# Fitting a nanobody to a bacterial glyoxalase

The only tryptophan in this glyoxalase sequence from Pseudomonadota sits on a β-strand, in a site that mixes hydrophobic and charged side chains with loops rich in glycine and alanine.

Target sequence: MEQNIRHAANWFEIPVQDLPRAQRFYETLLGHPLRLEQLGAYSLAVFPSDAAGAGGCLLHGGETPAPSTQGTLVYLNAMPSLDTVVARVEAAGGKVSMPRVDLPGDLGCFAHVLDTEGNRIGLHALA

Starting nanobody: EVQLVESGGGLVQAGGSLRLSCVASGIIFGLHPSAWYRQPPGNERDWVATILGTRTEYADSVKGRFTVSRDNAKNTLYLQMNSLEPEDTATYYCWDLKHNIWGQGTLVTVSS

All structures here are computed, and each outcome comes from comparing predicted interfaces, with nothing measured. Numbering runs sequentially along each chain rather than by an antibody scheme, and every mutation is in the nanobody. The starting design has no reliably predicted position on the target.

## 1. Ile28 to Pro

With Ile28 changed to Pro in CDR1, the first of the three binding loops, the complex is predicted to be about as stable as before. Proline restricts the backbone, but neither version settles convincingly on the target, so there are no contacts to interpret.

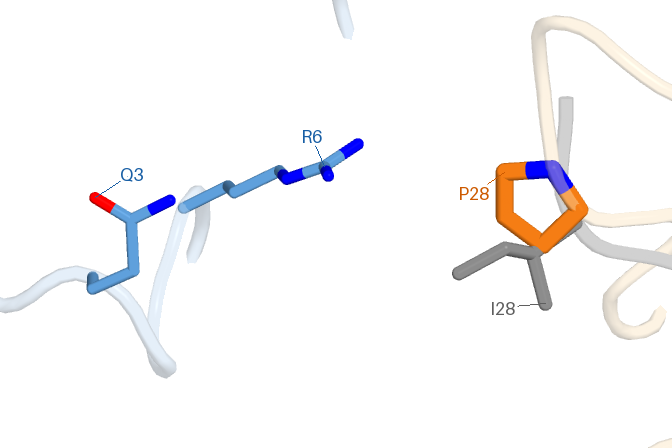
Ile28 to Pro, with the old side chain in gray, the new one in orange, and target Gln3 and Arg6 in blue. Each close-up shows one of several predicted models, with close polar atoms joined by dashes; the text goes by what most predictions agree on, which may be fewer bonds.

## 2. Asn100 to Asp

After Asn100 to Asp in CDR3, the target is expected to be bound about as well as by the starting design. The aspartate can be placed against target Arg35, but it also lies near the negative charge of target Glu37. Attraction and repulsion may cancel, and Asn100 stays.

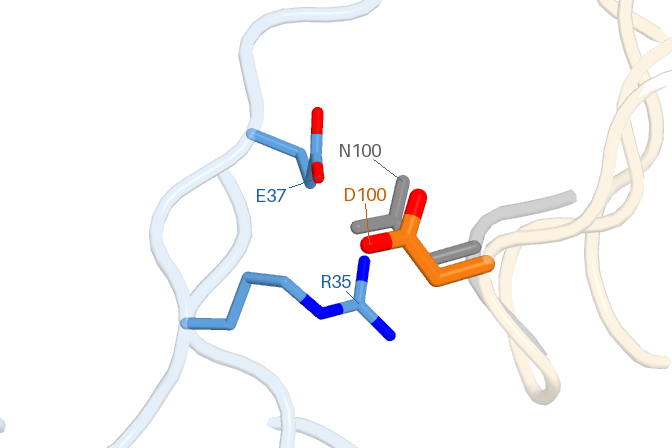
Asn100 to Asp, with target Arg35 and Glu37.

## 3. Arg55 to Val and Asn100 to Tyr

Combining Arg55 to Val in CDR2 with Asn100 to Tyr in CDR3 impairs predicted binding. One mutation removes a positive charge and the other adds an aromatic ring, but without a trustworthy arrangement, contacts cannot explain the loss. Both are dropped.

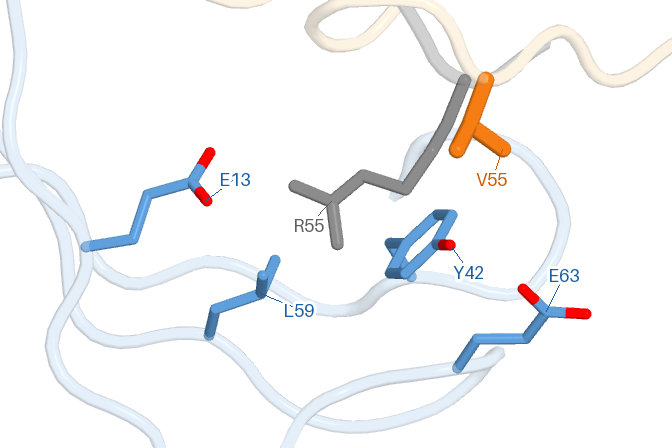
Arg55 to Val, with target Glu13, Tyr42, Leu59 and Glu63.

## 4. His99 to Trp

His99 to Trp in CDR3 leaves the modelled complex about equally stable. The larger ring offers more surface to bury, yet the nanobody's placement remains uncertain, and histidine is retained.

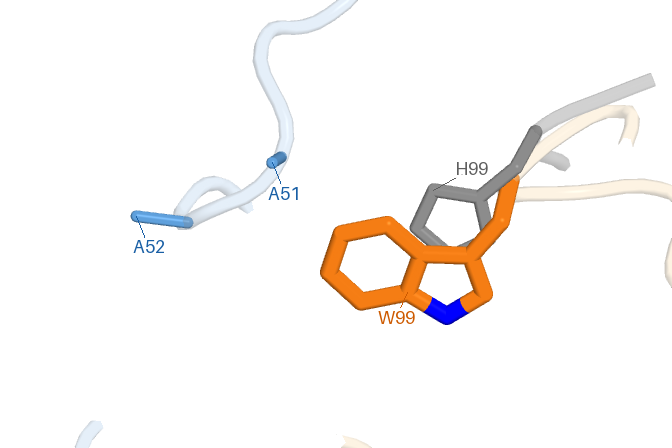
His99 to Trp, with target Ala51 and Ala52.

## 5. Lys98 to Ala

The Lys98 to Ala mutant is predicted to hold the target about as well as the starting design, which remains the best design so far. Trimming this CDR3 side chain has no evident cost, though with no defined interface that says little about what a lysine could do here.

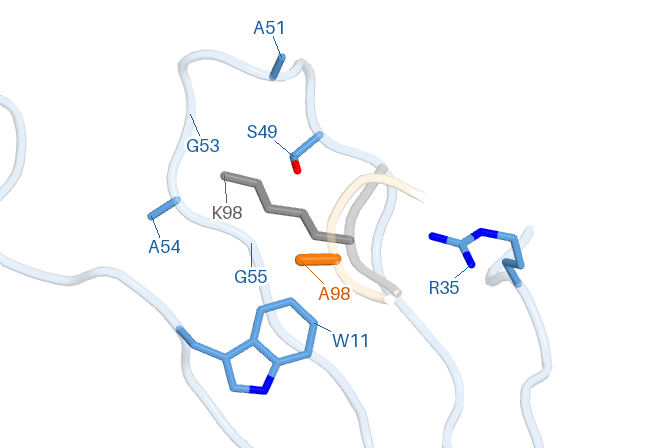
Lys98 to Ala, with target residues including Trp11, Arg35, Ala51 and Gly53.

## 6. Trp95 to Lys

Following Trp95 to Lys at the base of CDR3, predicted binding improves. The nanobody now takes up a well-defined position, with Lys95 forming a salt bridge to target Glu37. A flexible, positive side chain plausibly suits this acidic neighbour better than a bulky indole does. Lys95 is carried forward.

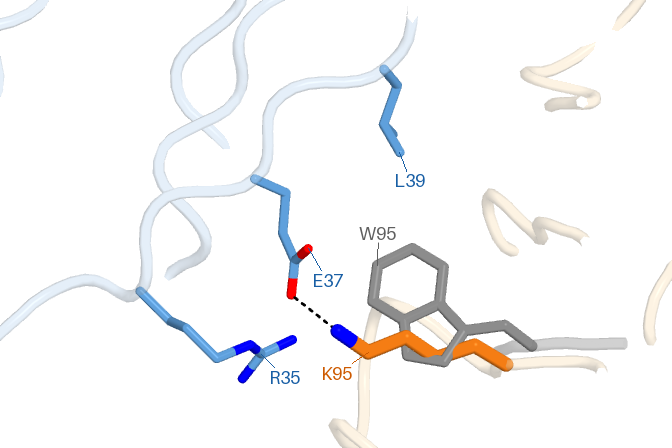
Trp95 to Lys, with target Arg35, Glu37 and Leu39.

## 7. Leu97 to Ala and His99 to Phe

With Leu97 to Ala and His99 to Phe, both in CDR3, the computed complex is less stable than that of the best design so far. Leu97 had rested against target Glu37 and Leu39, with a backbone hydrogen bond to target Arg35. His99 had touched target Ala51 and hydrogen-bonded to its backbone.

The mutant can no longer be placed reliably. Alanine offers less packing and the phenylalanine ring cannot make that hydrogen bond, so either could be responsible.

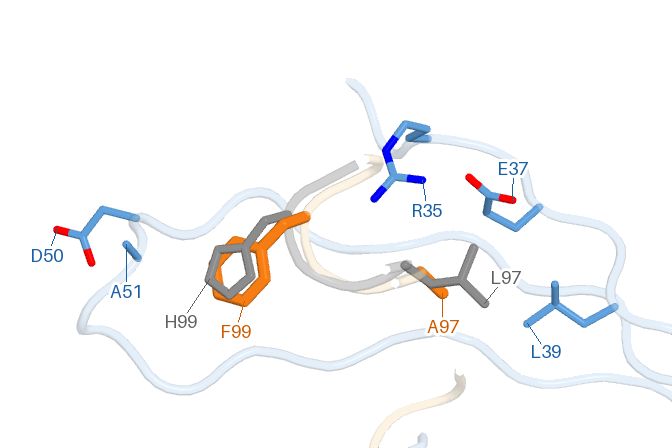
Leu97 to Ala and His99 to Phe, with target Arg35, Glu37, Leu39, Asp50 and Ala51.

## 8. Pro33 to Leu and Leu97 to Phe

After Pro33 to Leu in CDR1 and Leu97 to Phe in CDR3, the target is expected to be bound far worse than by the best design so far. Pro33 had lain against target Trp11, and Leu97 against target Glu37 and Leu39, but the docking now becomes uncertain. Both replacements are larger, which suggests crowding without telling us where.

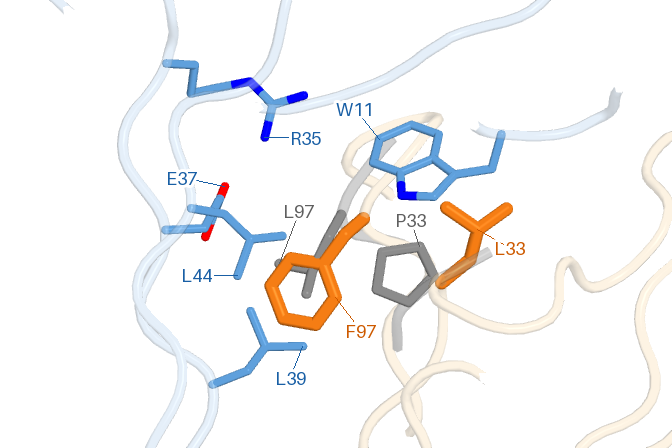
Pro33 to Leu and Leu97 to Phe, with target Trp11, Arg35, Glu37, Leu39 and Leu44.

## 9. Arg55 to Gly

Arg55 to Gly weakens predicted binding. The arginine had formed a salt bridge with target Glu13 while leaning on target Tyr42. Glycine can do neither and may also loosen CDR2, which would explain why this mutant finds no convincing position.

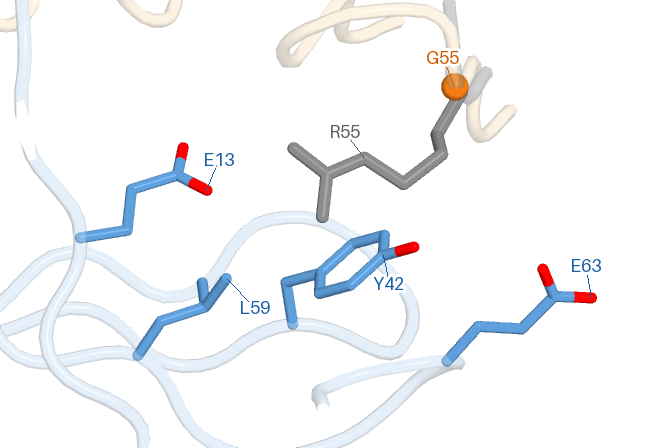
Arg55 to Gly, with target Glu13, Tyr42, Leu59 and Glu63.

## 10. Arg55 to Leu and Leu97 to Phe

Pairing Arg55 to Leu with Leu97 to Phe makes the modelled complex far less stable, and its geometry is again unresolved. Leucine cannot replace the salt bridge to target Glu13, and phenylalanine may be too large beside target Glu37 and Leu39. Phe97 is shared with the similarly large loss in mutant 8, which is suspicious, but it is not tested alone.

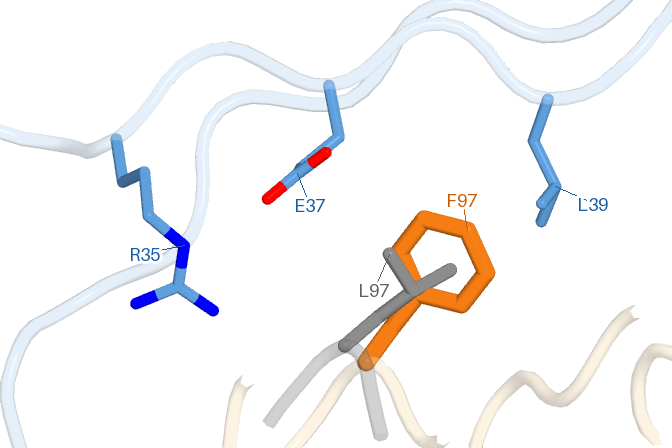
Leu97 to Phe, with target Arg35, Glu37 and Leu39.

## 11. Leu52 to Ile

With Leu52 to Ile in CDR2, the nanobody is predicted to bind about as well as the best design so far. Leucine touches target Tyr42 and Leu59, whereas isoleucine, branching nearer the backbone, reaches only the tyrosine. The contact with target Leu59 therefore looks dispensable, but nothing is gained and Leu52 stays.

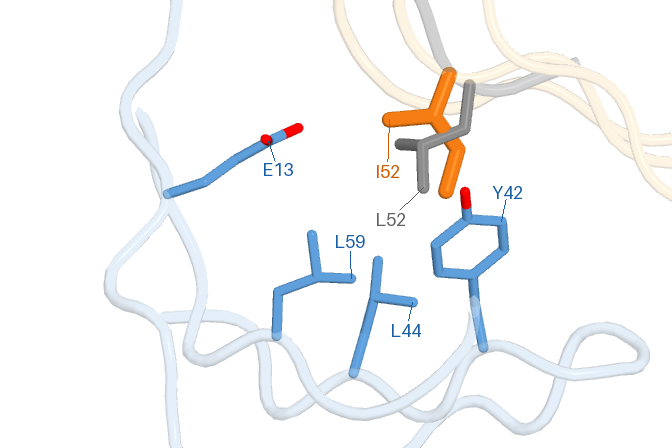
Leu52 to Ile, with target Glu13, Tyr42, Leu44 and Leu59.

## 12. Leu97 to Val and His99 to Gln

Following Leu97 to Val and His99 to Gln, the complex shows improved computed binding. The smaller valine preserves the packing against target Glu37 and Leu39 and the backbone hydrogen bond to target Arg35. Gln99 still touches target Ala51, but exchanges histidine's hydrogen bond there for bonds to the backbone of target Ser49 and Asp50. Elsewhere, nanobody Lys98 now bonds to the backbone of target Ala51, and nanobody Pro33 meets target Leu39.

A flexible amide seems well suited to a loop offering backbone polar groups, although the gain cannot be assigned to either mutation alone. Both are carried forward with Lys95.

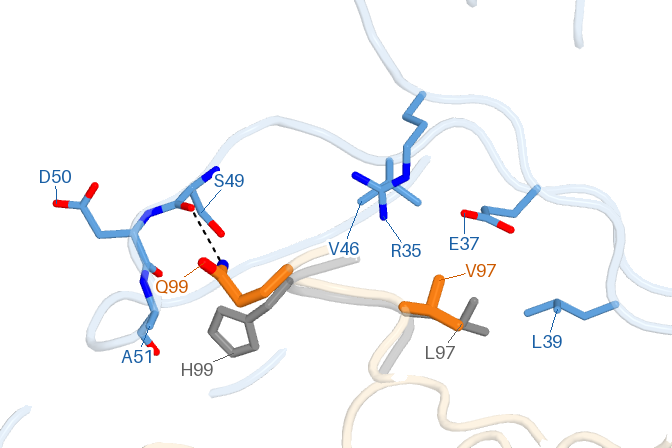
Leu97 to Val and His99 to Gln, with target Arg35, Glu37, Leu39, Val46, Ser49, Asp50 and Ala51.

## 13. Gln99 to Tyr

Changing Gln99 to Tyr lowers the predicted stability of the complex. The ring still lies against target Ala51, but the hydrogen bonds to target Ser49 and Asp50 disappear, as does the bond from nanobody Lys98 to target Ala51. Packing alone appears to be a poor substitute for polar contact with this loop.

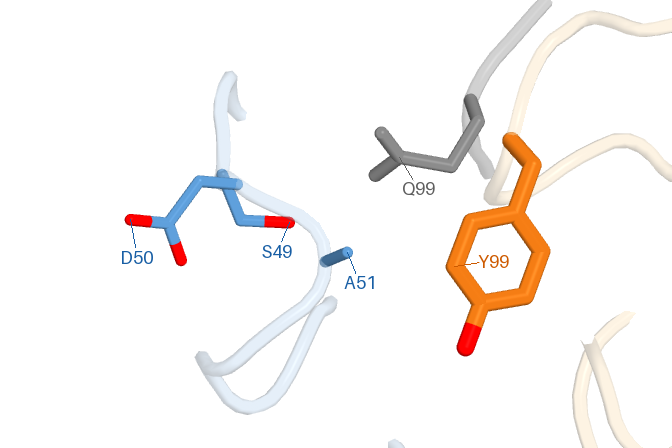
Gln99 to Tyr, with target Ser49, Asp50 and Ala51.

## 14. Arg55 to Leu

With Arg55 to Leu on its own, the target is expected to be bound less well than by the best design so far. Leucine keeps the contact with target Tyr42 but gives up the salt bridge to target Glu13. This points to charge as arginine's main contribution, consistent with the losses in every other mutant lacking it.

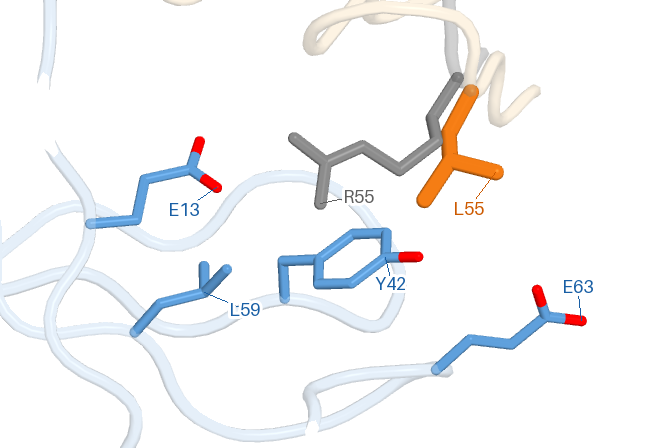
Arg55 to Leu, with target Glu13, Tyr42, Leu59 and Glu63.

## 15. Pro33 to Leu

Pro33 to Leu by itself impairs modelled binding. Leucine stays on target Trp11 and trades target Leu39 for Leu44, while over in CDR3, Lys98 loses its hydrogen bond to target Ala51. That distant effect suggests the larger residue shifts how the nanobody sits.

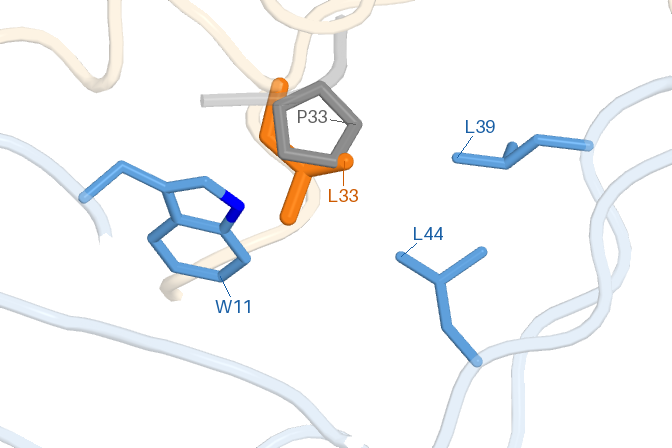
Pro33 to Leu, with target Trp11, Leu39 and Leu44.

## 16. Pro33 to Phe

After Pro33 to Phe, the complex is predicted to be less stable. The ring keeps target Leu39 and reaches target Tyr42, Leu44 and Leu59, but leaves target Trp11, and nanobody Leu52 loses its contact with target Tyr42. As with leucine, added bulk or the loss of proline's rigidity may disturb more than the new packing repays. Pro33 stays.

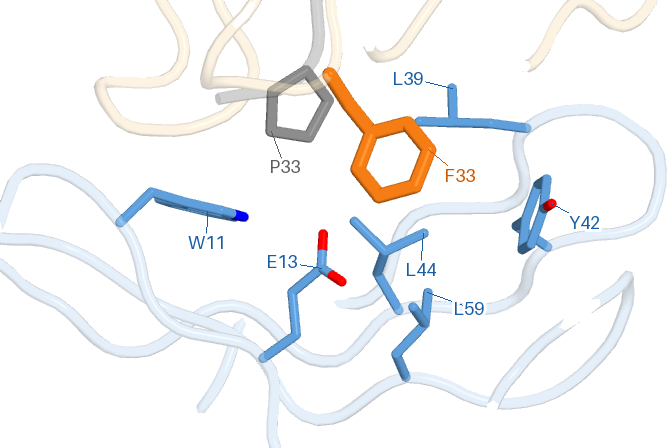
Pro33 to Phe, with target Trp11, Glu13, Leu39, Tyr42, Leu44 and Leu59.

## 17. Leu31 to Gly

Following Leu31 to Gly in CDR1, the target is predicted to be bound better than by the best design so far, and the mutation is kept. Both residues only graze target Trp11, and nanobody Pro33 actually loses touch with target Leu39, so the contacts do not explain the gain. Glycine may allow a more comfortable loop conformation, but that is conjecture.

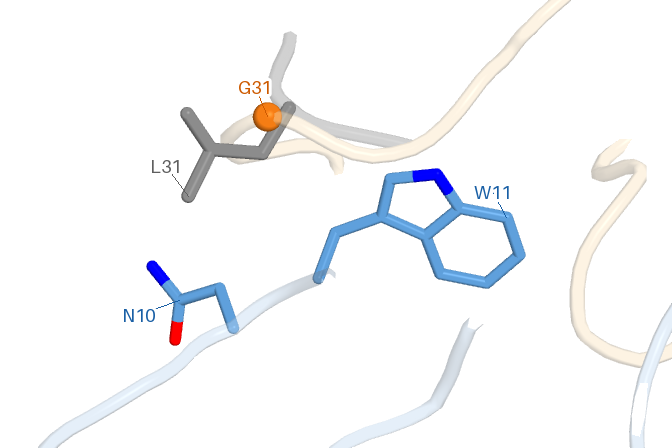
Leu31 to Gly, with target Asn10 and Trp11.

## What this target wants from a binder

The best design overall carries Leu31 to Gly, Trp95 to Lys, Leu97 to Val and His99 to Gln. Its interface is confidently modelled, and its predicted binding is far better than that of the starting nanobody.

Final sequence: EVQLVESGGGLVQAGGSLRLSCVASGIIFGGHPSAWYRQPPGNERDWVATILGTRTEYADSVKGRFTVSRDNAKNTLYLQMNSLEPEDTATYYCKDVKQNIWGQGTLVTVSS

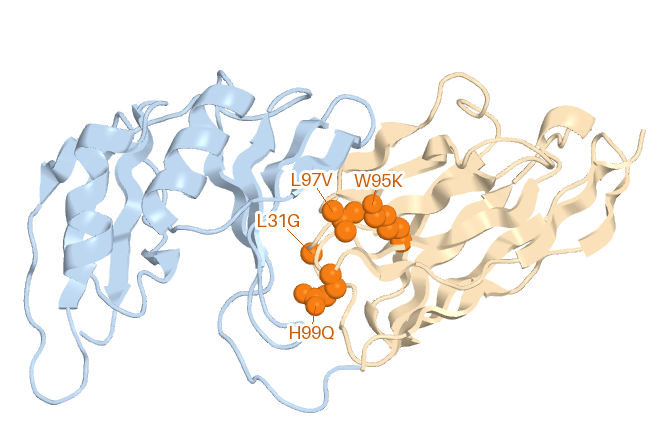
The final complex, with the target in pale blue, the nanobody in pale orange, and side chains that differ from the start as orange spheres.

The predictions favor positive side chains opposite the glutamates on the target's strands: nanobody Lys95 facing target Glu37, despite the like charge of target Arg35 nearby, and nanobody Arg55 facing target Glu13. For the target loop running from Ser49, they favor flexible hydrogen-bonding groups. Nanobody Gln99 engages the backbone of target Ser49, while nanobody Lys98, seemingly dispensable at the start, reaches the backbone of target Ala51 and Gly53 and lies against target Trp11.

For packing, they favor a compact proline at nanobody position 33, joining its neighbour His32 on target Trp11, and a modest aliphatic residue such as valine at 97, against target Glu37 and Leu39. Leucine or isoleucine serves at 52 beside target Tyr42, and glycine is preferred to leucine at 31. Nanobody Trp47, Thr50 and Glu57 also meet the target between Leu39 and Tyr42, though their importance is untested.

The predictions argue against removing the charge at nanobody position 55, enlarging 33, or replacing the glutamine at 99 with an aromatic ring. Alanine and phenylalanine at 97 also look unfavorable, although that evidence comes only from paired mutations.